The target is probable cystatin-15 from Laurasiatheria.

Target sequence: MFLKAPLLLGLIALGPHVSSPNFVDISKSTTSFAMCVEFAVFQFNQDHLDEYAYKLLWVGRSQRKRWTMIFLMDLEMGRTTCKKYDEDIENCPLQEGSGKKKMDCTFVVDARPWFSQFTLLNSTCVQK

Starting binder: DKEAEREVRLLIRLSKVLVRMGKKYAAQVKKADPQLAKPVRDDIKIIESFIKKAKNFKIAKARKLLKELKRLRINYFKLLDAVIAAL

In silico complex, binder last:
């Protein structure tokens, strides 16, 4: 059995979003959003010069551009004791003391989850 | 070859998100529609099996694995997203 009926969900999504012209709040628990967050963290670790991997600490804004699969997220990430490319960064402890480092980033991701395609459209990061 | 390995690693991480979300909502699905509980559990097991298989493949087989993971993940994602939205 499969569910093909996003039509009702589409109608519901239309109603509550009239007040925002571009991005509207969505649940952090939406599977598509969660995948975008994972992609953004993965991409940050690929691009960032630090030898240590960063992991997600907190999600601020969680938004989607109306009528698209473009997602905006505010992420706080922390420097871990694990190197880049480690398989299990989520279980890595955060660095303490002089190695402690946090990044606040806003990512915008264009998601085509059905085709496994994700594109980082924008990233803006500030070290805390 | 490095690009194919990167894509496999990313797809493994994304598939883990699907498994986590499926497990997180499994009790809610069972309560809302008991007949969906088994299909959701079965899909979780299938995806977990492919994650384990993908970790053991050499990079030379990465493109074949990408096709398998993409097909299964796309179908599982559609099912899980629709079920979660129905709750």
């Amino acid at each position: 059995m499969f569910l093909k009926a996003p039509l009702l969900l589409g109608l519901i999504a239309l109603g509550p979003h009239v007040s925002s012209p571009n991005f509207v709040d969505i649940s952090k628990s939406t599977t598509s959003f969660a995948m975008c967050v994972e992609f953004a963290v993965f991409q940050f670790n690929q691009d960032h010069l630090d030898e240590y991997a960063y992991k997600l600490l907190w999600v601020g804004r969680s938004q989607r551009k109306r009528w698209t699969m473009i997602f905006l997220m505010d992420l706080e990430m922390g420097r871990t004791t694990c190197k880049k490319y480690d398989e299990d960064i989520e279980n890595c402890p955060l660095q303490e003391g002089s190695g402690k480092k946090k990044m606040d980033c806003t990512f915008v991701v264009d998601a085509r989850p059905w085709f496994s395609q994700f594109t980082l459209l924008n990233s803006t990061c500030v070290q805390k | 070859d490095k690009e194919a390995e990167r894509e496999v690693r990313l797809l493994i991480r994304l598939s883990k998100v699907l498994v986590r979300m499926g497990k997180k909502y499994a009790a809610q699905v069972k309560k809302a529609d008991p007949q969906l509980a088994k299909p959701v559990r079965d899909d979780i097991k299938i995806i977990e099996s492919f994650i384990k298989k993908a970790k053991n493949f050499k990079i030379a087989k990465a493109r074949k694995l990408l096709k398998e993971l993409k097909r299964l993940r796309i179908n599982y994602f559609k099912l899980l997203d629709a079920v979660i939205a129905a709750l």

All structures and outcomes here are computed predictions, not measurements.

The first round makes F77K in the binder's third helix, where the phenylalanine rests against target T31, S32, P113 and W114. It would seem that F77K lowers predicted affinity, so the starting binder remains the working design. The variant cannot be placed reliably on the target; a charged, flexible side chain probably substitutes poorly for a ring beside proline and tryptophan.

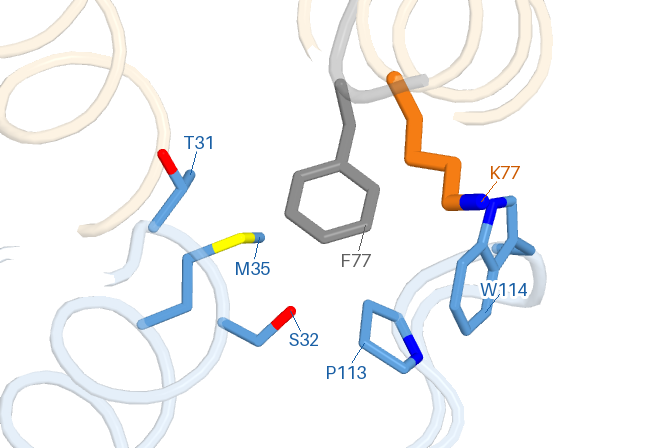
F77K overlaid on the earlier pose, with the old side chain gray, the new one orange, and target T31, S32, M35, P113 and W114 blue. The close-ups each come from a single predicted structure, whose polar contacts are dashed; some don't hold up in repeat predictions, and the text doesn't count them.

Round two pairs P39E in the second helix with V83I in the third, neither in steady contact with the target. Of the working design and this variant, the better predicted binder is the variant, and both mutations carry forward. The new residues make no steady contact either, and binder K24 loses its hydrogen bond to target S29. Removing a helical proline may steady the fold, but neither mutation is tested alone.

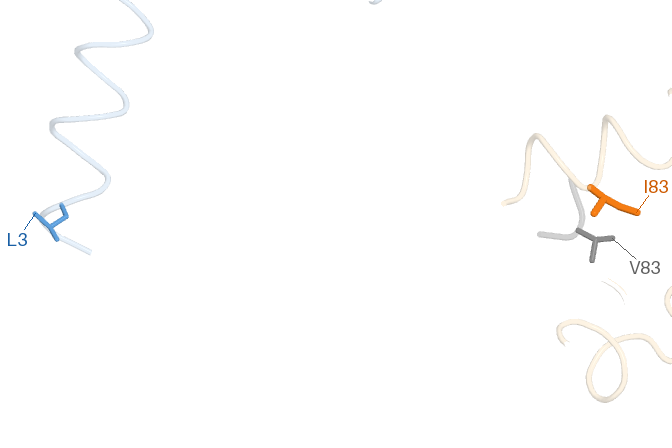
V83I, with target L3.

Round three tries L87S at the binder's last residue, which has no lasting target contact. This binder is predicted to bind about as strongly as the working design, which keeps its leucine. Serine also stays unengaged, which probably explains the tie.

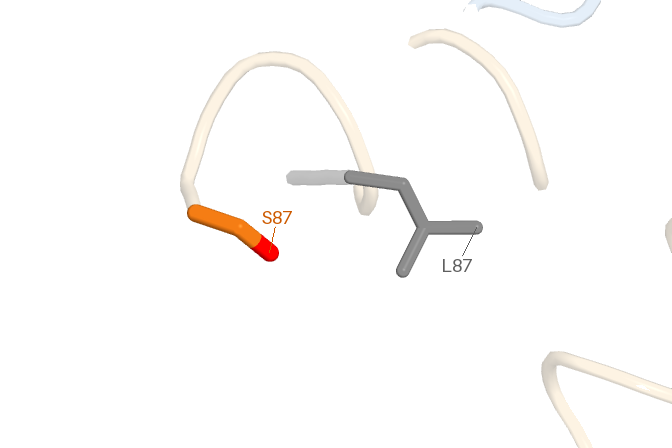
L87S, with the old binder overlaid on the new pose and no target residue close enough to draw.

Round four makes V17N in the first helix, where valine sits against target A34, M35 and E38. V17N appears to leave predicted affinity far lower and is dropped. No dependable pose emerges. Covering a polar amide is likely costly where a small hydrocarbon side chain fitted.

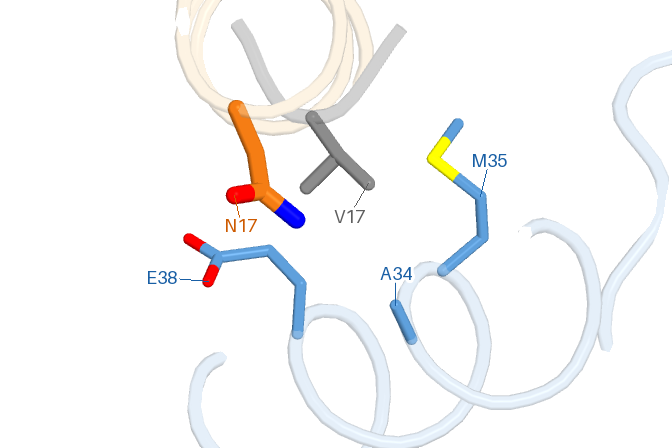
V17N, with target A34, M35 and E38.

Round five combines R6P and V17T in the first helix. R6 lies against target F42 and hydrogen-bonds to Q43, while V17 meets target A34, M35 and E38. Of the two designs, the working design is by far the better predicted binder. P6 only grazes target F42 and Q46, and T17 retains just A34. Proline may disturb the helix and threonine may be too polar, but their effects cannot be separated.

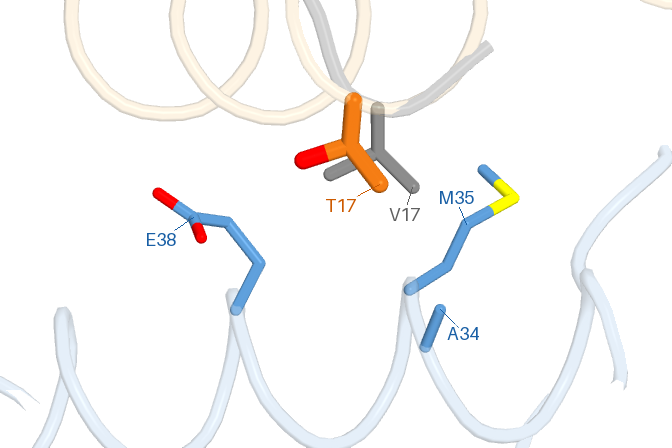
V17T, with target A34, M35 and E38.

Round six tests K55E in the second helix, where lysine brushes target E87. This binder is expected to bind more weakly than the working design, so lysine stays. E55 has no steady contact, and repulsion from the target's glutamate is a plausible cause.

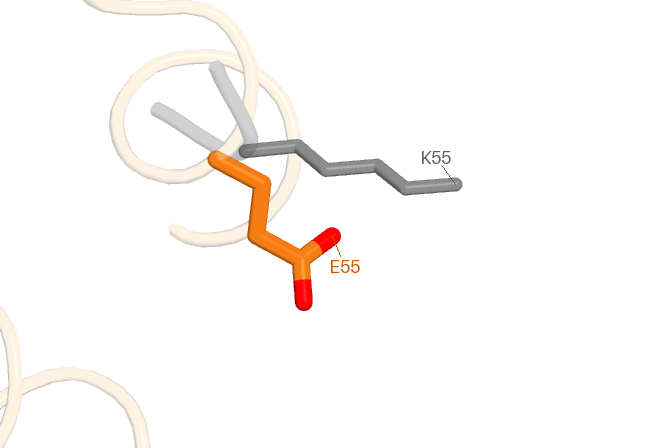
K55E, with the old binder overlaid on the new pose and no target residue within drawing range.

Round seven introduces L10N, at a first-helix leucine nestled against target F39 and F42. It would seem that L10N leaves modelled affinity much lower, and it is discarded. The variant has no trustworthy placement, probably because asparagine cannot supply the nonpolar surface these rings favor.

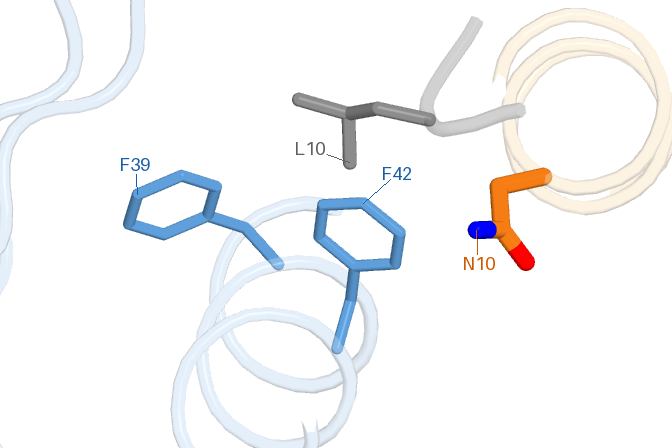
L10N, with target F39 and F42.

Round eight joins L14A and R73M. In the first helix, L14 contacts target M35, E38 and F118; in the third, R73 hydrogen-bonds to target S116. Between this variant and the working design, the predictions strongly favor the working design. The variant's pose is uncertain. Alanine could leave a cavity and methionine cannot donate arginine's hydrogen bond, so either may be responsible.

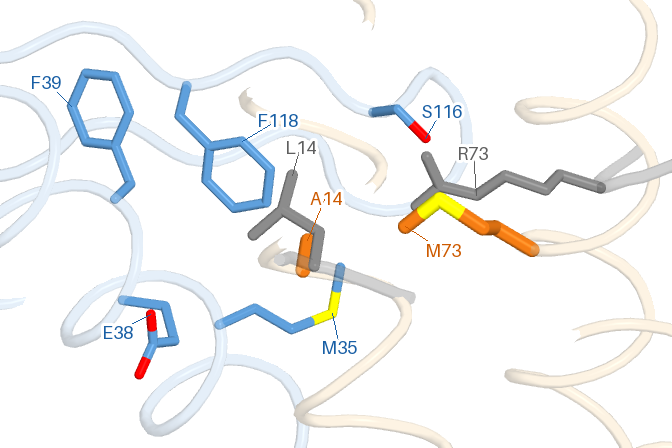
L14A and R73M, with target M35, E38, F39, S116 and F118.

Round nine makes D81Y in the third helix, where aspartate just reaches target W114. This binder is predicted to bind more weakly than the working design and is set aside. Y81 settles against target S32, and binder M21 gains contact with target S29. These added contacts do not explain the decline.

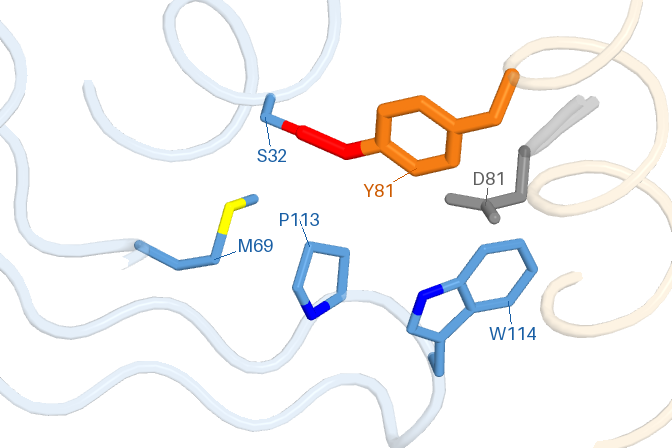
D81Y, with target S32, M69, P113 and W114.

Round ten tries R13H in the first helix. The arginine leans on target E38 and F42, forms a salt bridge with E38 and hydrogen-bonds to the backbone of D86. R13H appears to raise predicted affinity and enters the working design. H13 keeps the contact with target F42 and hydrogen-bonds to E38. Binder R9 gains a hydrogen bond to target Q46, and binder K16 and R20 form salt bridges with target E87 and E38, respectively. Meanwhile, binder R6 leaves target F42 and binder V17 leaves target A34. The shorter side chain may let the helix reseat so that its neighbors find partners.

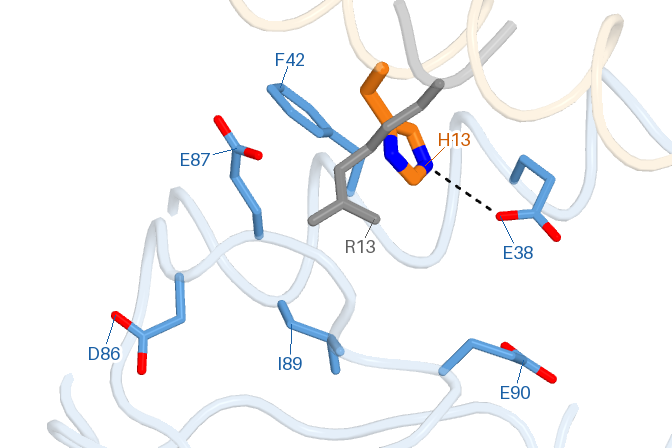
R13H, with target E38, F42, D86, E87, I89 and E90.

Round eleven places D33S in a binder loop with no steady target contact. Of the two, the working design is the better predicted binder and is retained. Serine makes no lasting contact either, while binder F77 gains target S32 and binder L14 loses target E38. These distant shifts offer no clear explanation.

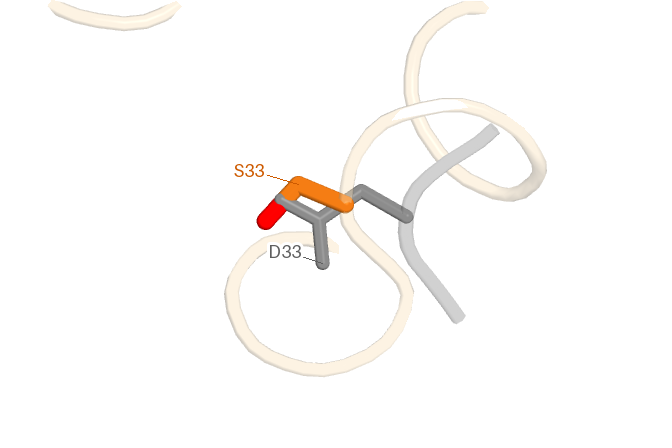
D33S, with no target residue near enough to show.

Round twelve combines L14R and R20N in the first helix. L14 fits against target M35, E38 and F118, and binder R20 pairs with that same glutamate. This binder is computed to bind far more weakly than the working design, and neither mutation is kept. No reliable pose results. Burying a charge and removing a salt bridge could both contribute, though the shared loss of L14 here and in round eight suggests that the leucine matters.

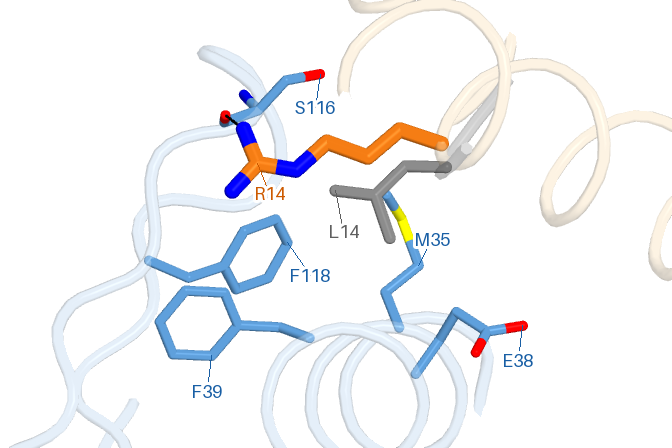
L14R, with target M35, E38, F39, S116 and F118.

Round thirteen makes A37V at a second-helix position that does not engage the target. It would seem that A37V leaves predicted affinity lower, so alanine stays. Valine is likewise unengaged, but binder L14 loses target E38, binder R73 loses its hydrogen bond to the target's W114 backbone, and binder F77 trades target M35 for S32. The branched side chain may alter how the helices fit together.

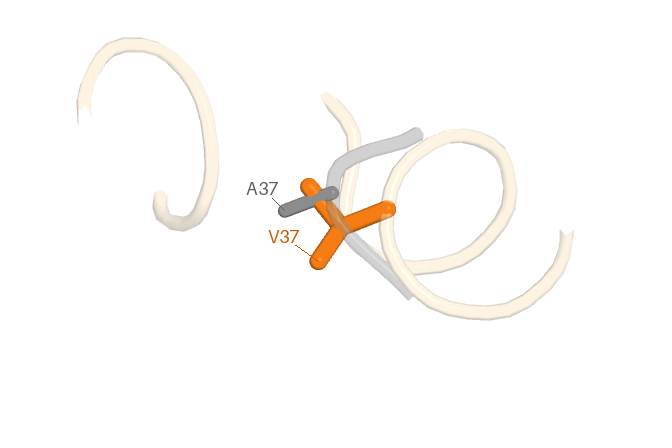
A37V, with no target residue close enough to draw.

Round fourteen tests F77H, where the phenylalanine now contacts target T31, M35, P113 and W114. Of the two designs, the working design is much the better predicted binder. H77 touches target T31, S32, P113 and W114 and hydrogen-bonds to S32, while binder K78 gains target W114. However, binder positions 77 and 17 both lose target M35, binder L14 loses target E38, and binder R73 loses its bond to the target's W114 backbone. Taken with F77K, this suggests that the site needs hydrophobic bulk, which a polar ring does not provide.

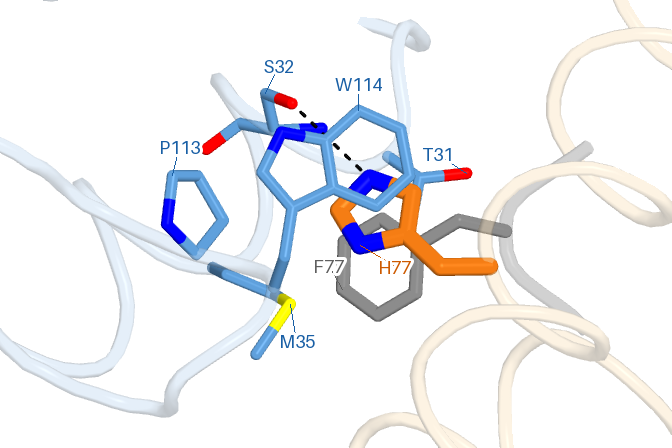
F77H, with target T31, S32, M35, P113 and W114.

Round fifteen introduces K16E, at a first-helix lysine salt-bridged to target E87. This binder is expected to bind about as strongly as the working design, which stays unchanged. E16 has no steady partner, and the bridge from binder R20 to target E38 also disappears. Those ion pairs may add little, perhaps because water competes for them.

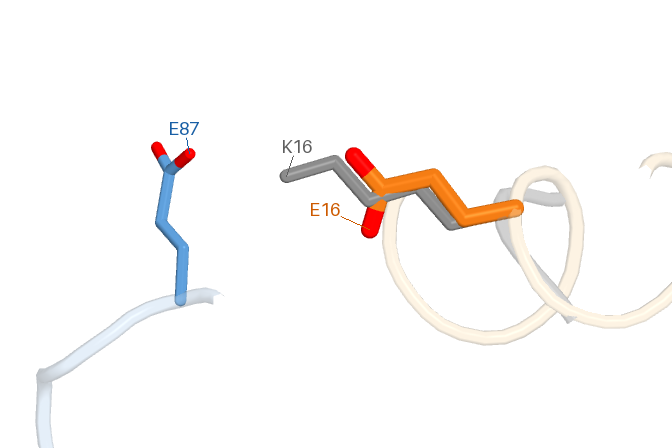
K16E, with target E87.

Round sixteen pairs V17I with Y25M in the first helix. V17 rests on target M35 and E38, while binder Y25 skims target S29. The pair appears to leave predicted affinity far lower and is dropped. I17 keeps only target E38, and M25 has no steady contact. Binder L14 loses target E38, and binder I84 shifts from target S29 to T30. Isoleucine may crowd a snug site, but its effect is not isolated.

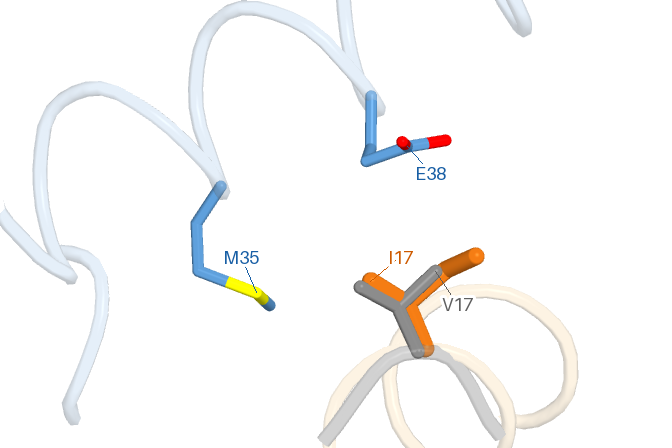
V17I, with target M35 and E38.

Round seventeen makes Y25R, replacing the tyrosine that lightly touches target S29. Of the working design and this variant, the better predicted binder is the variant, which is adopted. R25 hydrogen-bonds to target T31 and the backbone of S29. Binder L80 gains target T31, while binder M21 loses target T31 and A34 and binder I84 loses target S29. Arginine's reach and hydrogen-bond donors probably suit this polar stretch.

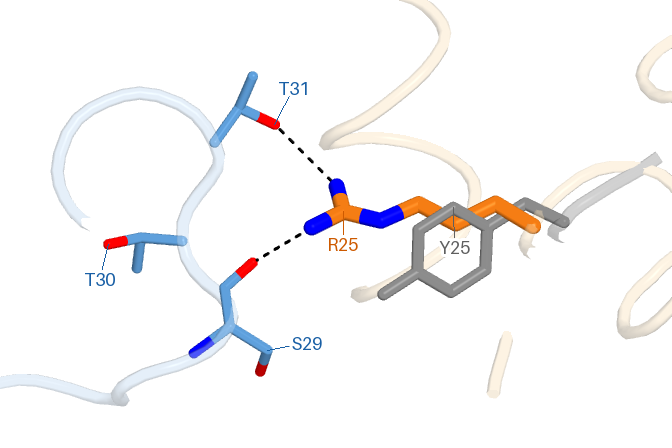
Y25R, with target S29, T30 and T31.

The best design overall carries R13H, Y25R, P39E and V83I. Its interface is modelled with confidence, and it is predicted to bind far better than the starting binder.

Final binder: DKEAEREVRLLIHLSKVLVRMGKKRAAQVKKADPQLAKEVRDDIKIIESFIKKAKNFKIAKARKLLKELKRLRINYFKLLDAIIAAL

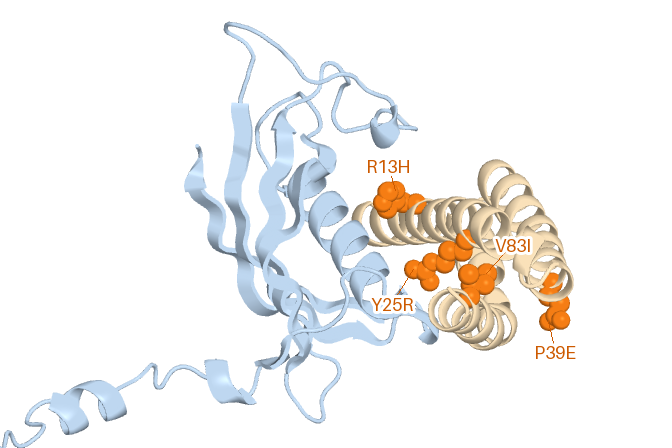
The final complex, with the target pale blue, the binder pale orange and the side chains that differ from the start as orange spheres.

For this target, the predictions favor a hydrophobic center supplied by the binder's first and third helices. The clearest needs are leucine at 10 against target F39 and F42, a compact valine at 17 beside target E38, and phenylalanine at 77 against target T31, M35, P113 and W114. Leucine at 14, over target M35 and F118, probably belongs with them, although it is only changed alongside other mutations.

Around that center, they favor histidine at 13 against target F42 and arginine at 25 bonding to target S29 and T31. Lysine at 55, which pairs with target E87 in the final model, is preferred to glutamate, whereas position 16 accepts either charge. They also favor keeping binder E39 and I83 together. The predictions argue against polar or charged replacements in the center, against tyrosine at 81, and against assuming that binder positions without target contacts, such as 33 and 37, are free to change.